The target was a PfkB family carbohydrate kinase from Mycoplasmopsis cynos. Its site consisted of an exposed β-strand edge with a largely hydrophobic patch on either side.

Target sequence: MKKNFNFSINNEKELINSMKTLQNFGAKNIIVSMDKNGSYLLTESNKLYKASIIKKVDVISATAAGDTMVSIFAANYLKTNNAAESLKLASSAVAGTVNSRWLGDSLKTKKFLSYINVEEL

Starting minibinder, 91 residues: DPDRRVRATIERPDDPRFVALRLESLRPDGTPVPGVVIHALFDSEAAARRLARRIFANLDAPVTVRDPDAVDGRPTGVRVSRERLREWLAQ

The binder's third strand paired with target residues Lys28 to Ser33. On one side lay the target's Phe5, Phe7, Leu22 and Phe25, and on the other a helix bearing Asp67, Val70, Phe73, Ala74 and Leu78. Each round was compared with the parent, the best design up to that point. All structures and effects came from computation, not from experiment.

## Round 1: L23V, G35N, H39L

Together, L23V, G35N and H39L were predicted to weaken binding. In the parent, Leu23 on the second strand lay against target Phe5, Phe7 and Leu22, while Gly35 and His39 made backbone hydrogen bonds to target Asp35 and Ile31. The shorter valine may have filled its space less well, but the variant could not be placed reliably, and the parent was kept.

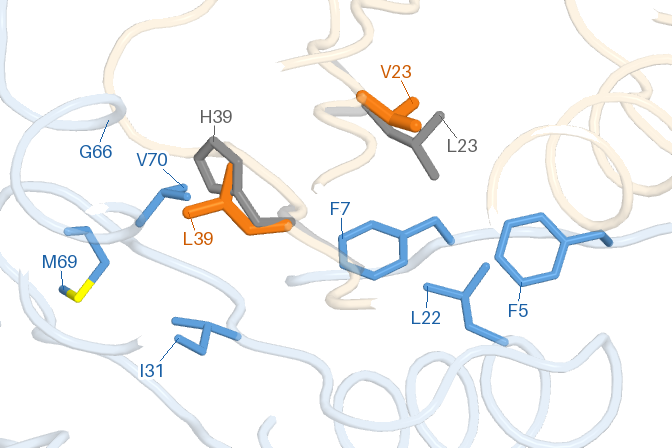
H39L and L23V near target Phe7, Leu22, Ile31 and Val70, with old side chains gray, new ones orange and target residues blue. The close-ups each come from a single predicted structure, whose polar contacts are dashed; a bond that most other predictions lack is treated as absent in the text.

## Round 2: R17N, F18L, D60E

The loop substitutions R17N, F18L and D60E were predicted to be harmless, but offered no gain and were not retained. Binder position 17 lost its contact with target Leu78, and position 60 its faint one with Lys2. Where the binder's Phe18 had reached target Val70, Ala74 and Leu78, leucine met only Ala74 in a shifted pose. The contacts did not explain why these losses were tolerated.

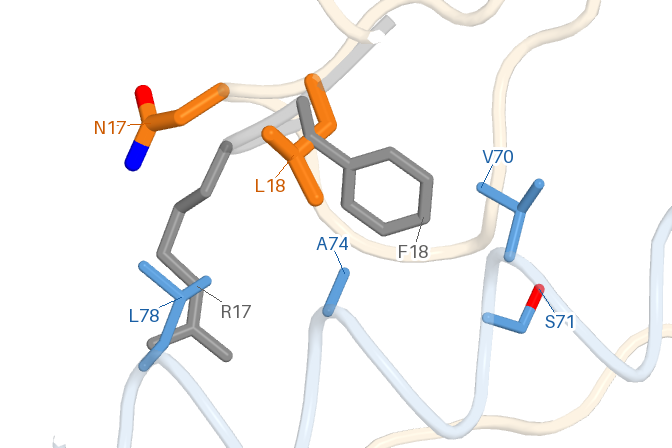
F18L and R17N beside target Val70, Ala74 and Leu78.

## Round 3: L41K, N58D, L59Y

Predicted binding was weaker with L41K, N58D and L59Y. Binder Leu41, on the third strand, had paired with the backbone of target Lys28 and Asn29 and rested against Phe73, whereas binder Asn58 and Leu59 only grazed the target. A charged lysine plausibly suited that aromatic neighbor poorly, although no dependable model of the complex emerged.

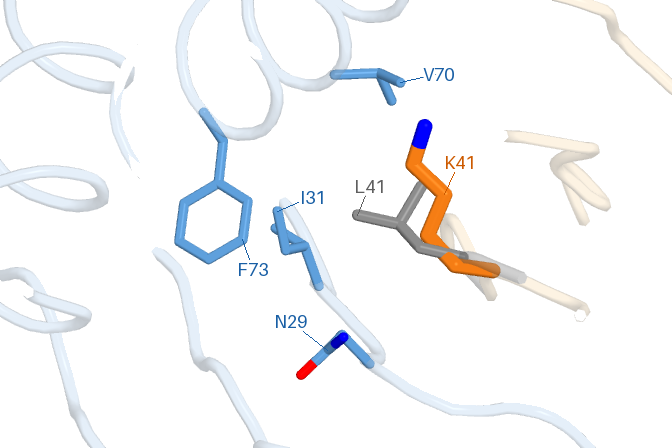
L41K among target Asn29, Ile31, Val70 and Phe73.

## Round 4: R17G, D43L, L51M

The combination of R17G, D43L and L51M was predicted to be harmful. The parent's Leu51, in the first helix, touched target Leu22 and Phe25, while its loop residues Arg17 and Asp43 lay by target Leu78 and Lys28, respectively. A more flexible side chain at 51 or the loss of an acid near the lysine could have mattered, but the variant's position was uncertain.

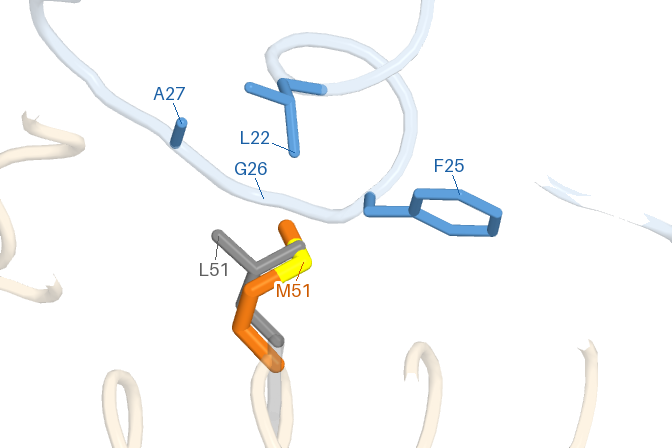
L51M beside target Leu22 and Phe25 to Ala27.

## Round 5: G35D, R54V, D60Q

G35D, R54V and D60Q were predicted to diminish binding. The binder's Gly35 had hydrogen-bonded to target Asp35, so an aspartate there may have brought like charges together. Valine also lacked the reach of binder Arg54, which had leaned on target Phe25. Without a trustworthy pose, neither explanation could be checked.

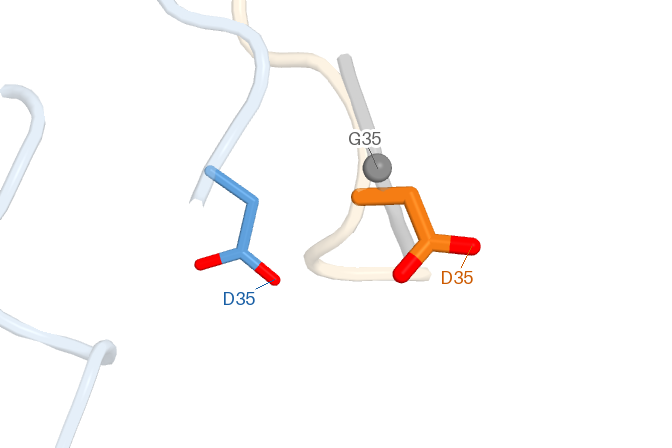
The binder's G35D next to the target's Asp35.

## Round 6: R22S, L23H, L41K

With R22S, L23H and L41K, predicted binding was weaker. The parent's Arg22 had donated a hydrogen bond to the backbone of target Thr63, and its Leu23 and Leu41 had each covered one hydrophobic patch. Making both leucines polar was a likely cost, though the new contacts remained undefined.

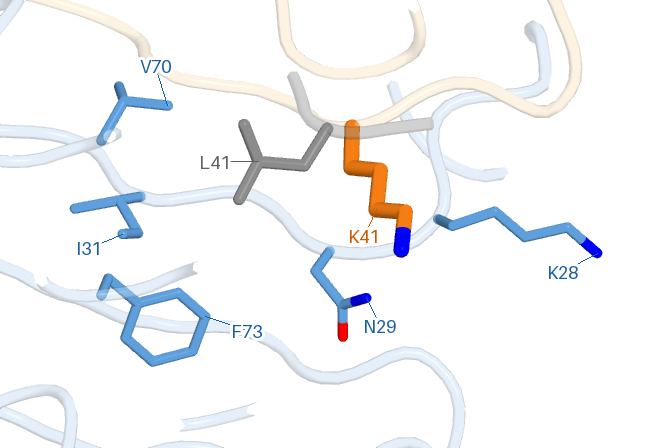
L41K near target Lys28, Asn29 and Phe73.

## Round 7: R17M, P34K, V37M

The set R17M, P34K and V37M was predicted to weaken binding. Binder Val37 had paired with target Ser33 and touched Ala62, while binder Pro34 had no lasting contact. Branched valine favors strands and proline stiffens loops, so their replacement may have loosened the pairing segment. The variant had no well-defined placement.

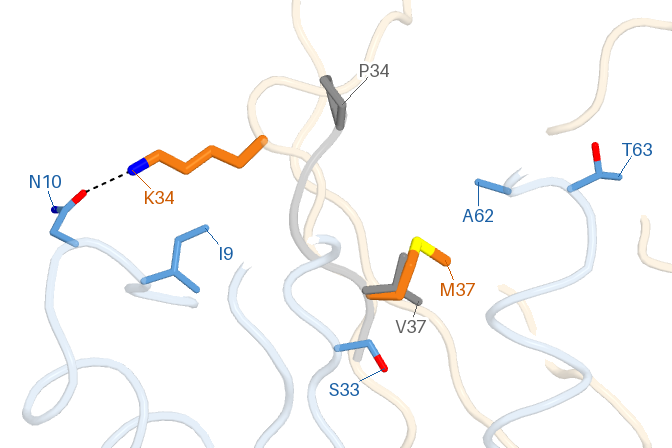
V37M and P34K near target Ile9, Ser33 and Ala62.

## Round 8: R22F, I38L, L59H

Introducing R22F, I38L and L59H was predicted to be harmful. In the parent's third strand, Ile38 fitted against target Phe7 and Val32. Leucine kept the volume but moved the branch point, and phenylalanine at binder position 22 could not reproduce arginine's hydrogen bond. The modelled complex was too uncertain to implicate either change.

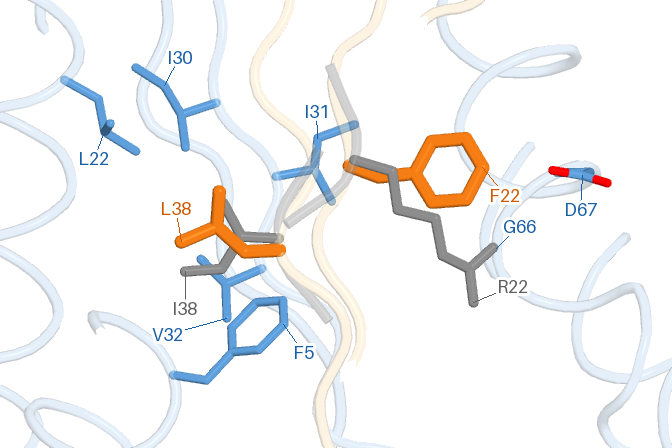
I38L and R22F with target Leu22, Val32, Gly66 and Asp67.

## Round 9: R22E, E24N, I38V

R22E, E24N and I38V left predicted binding about unchanged, and the parent stayed. Binder Glu24 had only brushed target Phe7, and valine preserved the strand-favoring branch of Ile38. Tolerance of a charge reversal hinted that binder Arg22 was dispensable, but this variant also lacked a reliable pose, so the inference was weak.

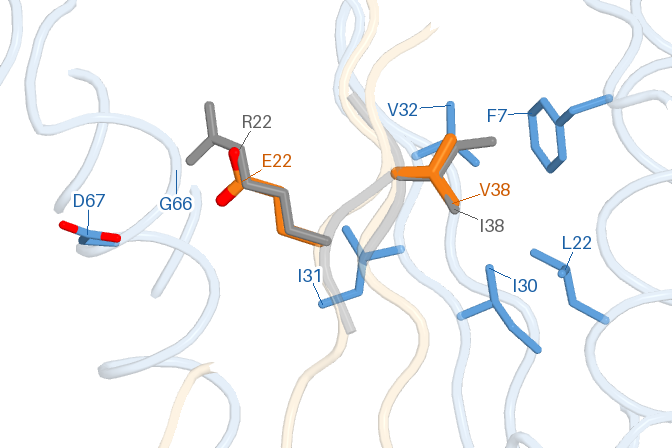
I38V and R22E with target Phe7, Val32 and Asp67.

## Round 10: R22A, V37G, H39A

The truncations R22A, V37G and H39A were predicted to diminish binding. Besides pairing with the target strand, binder Val37 had contacted target Ala62, and binder His39 had contacted Gly66 and Val70. Smaller residues probably gave up that packing, and glycine may have destabilized the strand, although no clear binding mode was found.

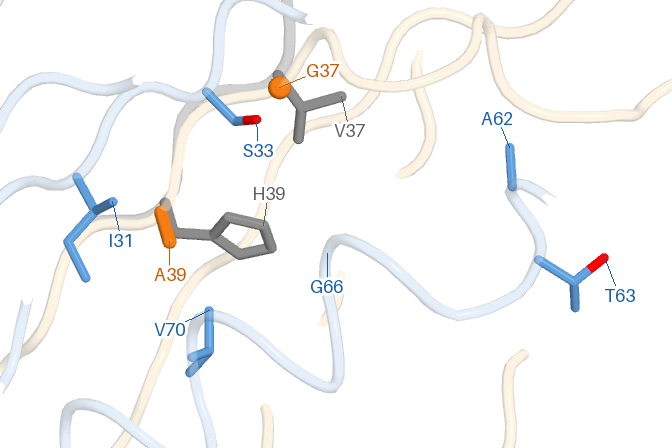
H39A and V37G near target Ile31, Ser33, Ala62 and Val70.

## Round 11: D15E, L23P, E24R

Predicted binding was weaker after D15E, L23P and E24R. The parent's Asp15 and Glu24 made only marginal contacts, unlike its Leu23 in the patch around target Phe7. Proline lacks a backbone amide hydrogen and may have disrupted the binder's own sheet. Where the variant sat was unresolved.

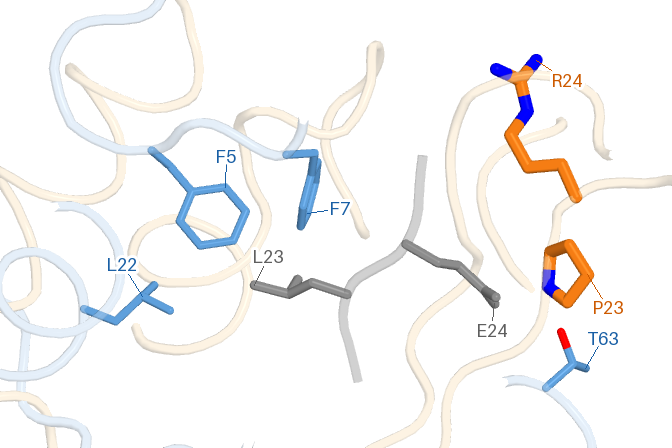
L23P and E24R, laid onto the parent's pose, near target Phe5, Phe7, Leu22 and Thr63.

## Round 12: A20V, A40G, D43E

A20V, A40G and D43E were predicted to be harmful. All three parent residues touched the target lightly: Ala20 at Val70, Ala40 around Asn29 and Asp43 at Lys28. These contacts explained little, and the new ones were uncertain, but glycine may have made the pairing strand too flexible.

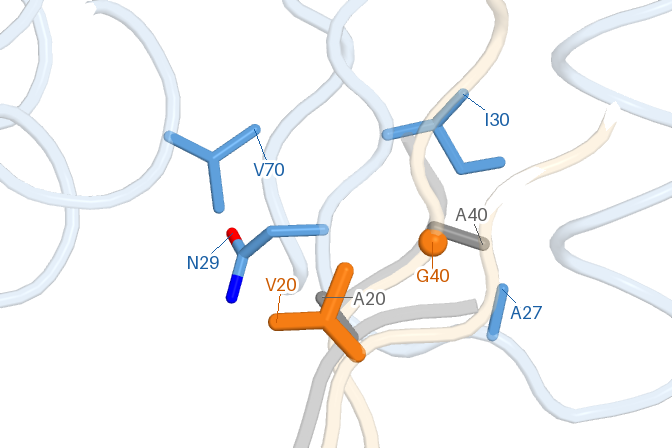
A40G and A20V near target Ala27, Asn29, Ile30 and Val70.

## Round 13: A20L, E24D, D60E

The substitutions A20L, E24D and D60E were predicted to weaken binding. Two merely exchanged acids at peripheral positions, while the other enlarged binder Ala20, on the second strand beside target Val70. Crowding there would also fit the previous round, but neither variant isolated that position or gave a credible pose.

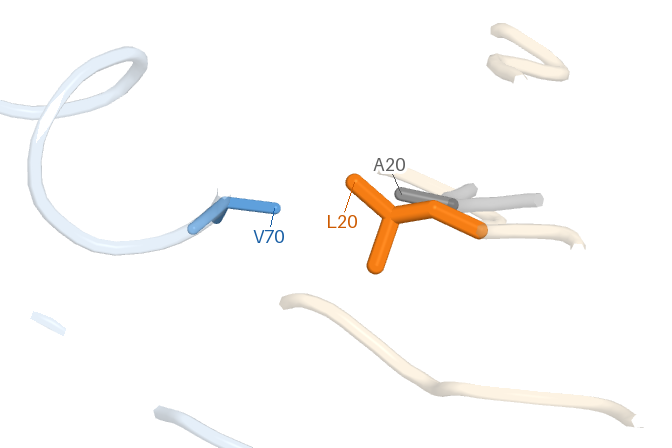
A20L beside target Val70.

## Round 14: L23K, A40K, L41I

L23K, A40K and L41I were predicted to diminish binding, leaving the starting design as parent. One lysine replaced a leucine that had faced the target's Phe7 patch, and the other an alanine close to target Ala27, Asn29 and Ile30. Burying these charges was probably unfavorable, though the variant could not be positioned with confidence.

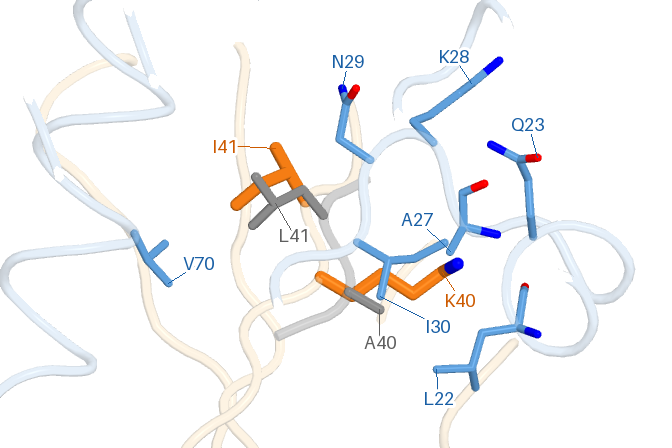
L41I and A40K, laid onto the parent's pose, near target Leu22, Ala27 to Ile30 and Val70.

## Round 15: R4I, E11R, A57R

R4I, E11R and A57R were predicted to strengthen binding greatly, and all three were carried forward. On the binder's first strand, Glu11 had sat near the like-charged target Asp67, whereas Arg11 formed a salt bridge with it. Binder positions 4 and 57 made no persistent contact before or after, so turning repulsion into attraction was the likeliest explanation, although E11R was never tested alone.

The pose also shifted. Binder Phe18, Val36 and His39 gained contacts with target Phe73, Phe7 and Ile31, respectively, while binder Phe18, Leu23 and Val37 lost those with Val70, Phe5 and Ala62.

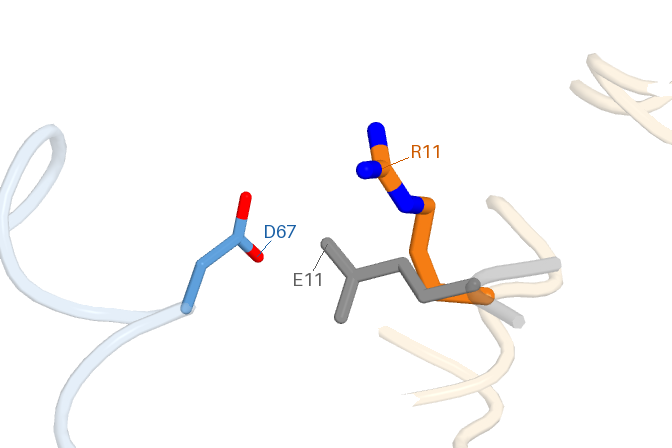
E11R beside target Asp67.

## Round 16: L23I, S25R, L51F

Adding L23I, S25R and L51F was predicted to boost binding, and this variant became the parent. Binder Leu51 had by then touched only target Phe25, but Phe51 spread across Leu22, Phe25, Gly26 and Ala27. The broad, rigid ring may have covered this surface better than leucine or the earlier methionine. Its share was not isolated, though binder position 23 now lacked stable contacts and Arg25 only skimmed target Phe7.

As the pose adjusted, binder Ile38 reached target Leu22, and binder Arg54 and Ile55 engaged target Phe25 through a hydrogen bond and packing, respectively. Some contacts lapsed, including a salt bridge from binder Arg22 to target Asp67.

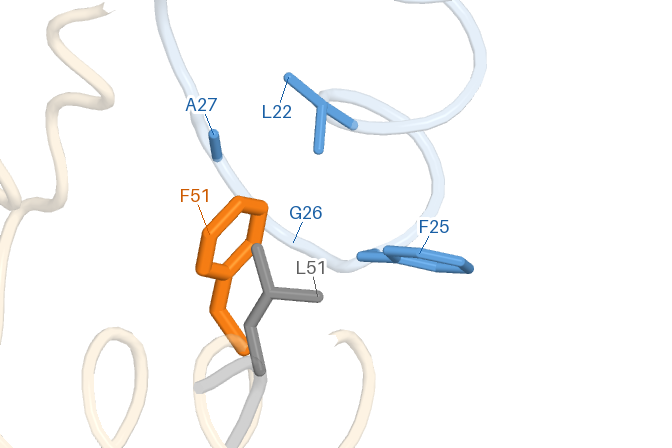
L51F beside target Leu22, Phe25, Gly26 and Ala27.

## Round 17: G35W, V37Q, R57T

Predicted binding was far weaker with G35W, V37Q and R57T, which were discarded. Binder Trp35 lay against target Asp35 but lost the backbone hydrogen bond that glycine had made. Binder Gln37 still paired with target Ser33 but no longer touched Ala62, and position 57 lost a slight contact with target Lys2. Gains elsewhere, including the restored salt bridge from binder Arg22, did not compensate, suggesting that this end of the strand needed compact residues.

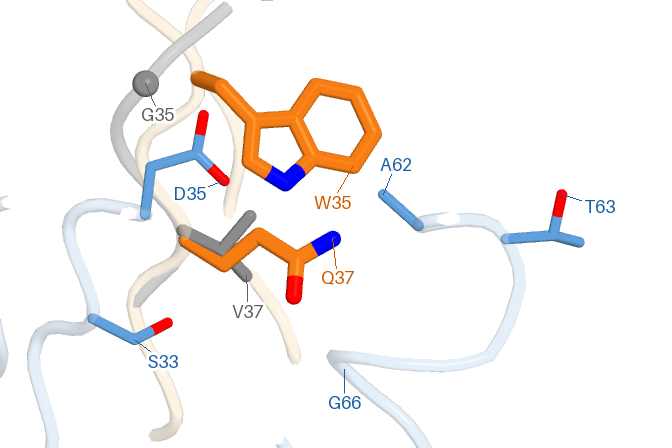
V37Q and G35W near target Ser33, Asp35 and Ala62.

## Round 18: P13I, P16A, E87D

P13I, P16A and E87D were predicted to be harmless but no help, so the parent was kept. Binder loop position 13 traded target Ser71 for Ala74, apparently an even exchange, while positions 16 and 87 made no sustained contact. The salt bridge between binder Arg22 and target Asp67 returned without evident benefit.

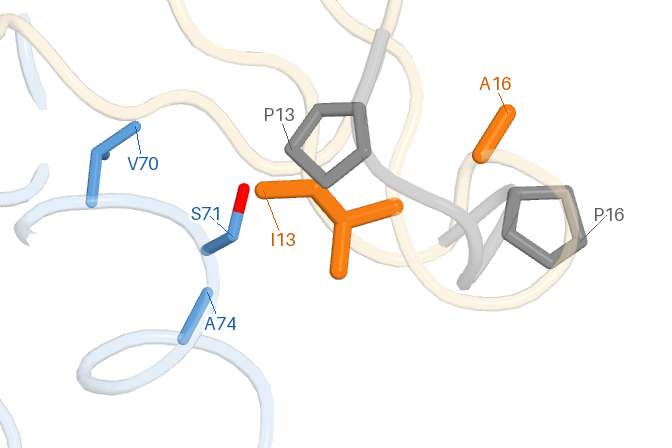
P13I and P16A near target Val70, Ser71 and Ala74.

## What the predictions favored

The best design came from round 16 and carried R4I, E11R, L23I, S25R, L51F and A57R. Its interface was modelled with confidence, and its predicted binding was far stronger than that of the starting design.

Final sequence: DPDIRVRATIRRPDDPRFVALRIERLRPDGTPVPGVVIHALFDSEAAARRFARRIFRNLDAPVTVRDPDAVDGRPTGVRVSRERLREWLAQ

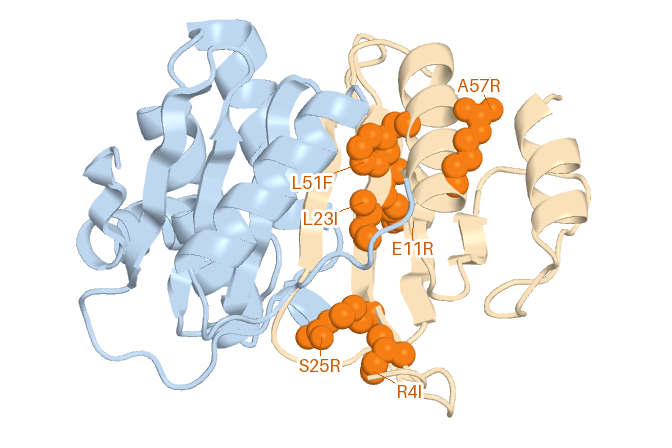
The whole final complex, with the target pale blue, the binder pale orange and side chains that differ from the start as orange spheres.

The predictions favored a binder whose Val37, His39 and Leu41 paired with the target's strand edge, with glycine at 35 and a branched hydrophobic residue at 38. On one flank they favored a positive side chain at binder position 11, opposite target Asp67. On the other they favored an aromatic ring at 51, which joined binder Arg54, Ile55 and Asn58 around target Phe25. The loop spanning binder positions 13 to 18 was more forgiving.

Disfavored designs had glycine or proline substituted into the binder's strands, polar residues at 23, 40 or 41, larger residues at 20, or replacements for Gly35 or Val37. Because substitutions always came in threes, each of these preferences remained an inference.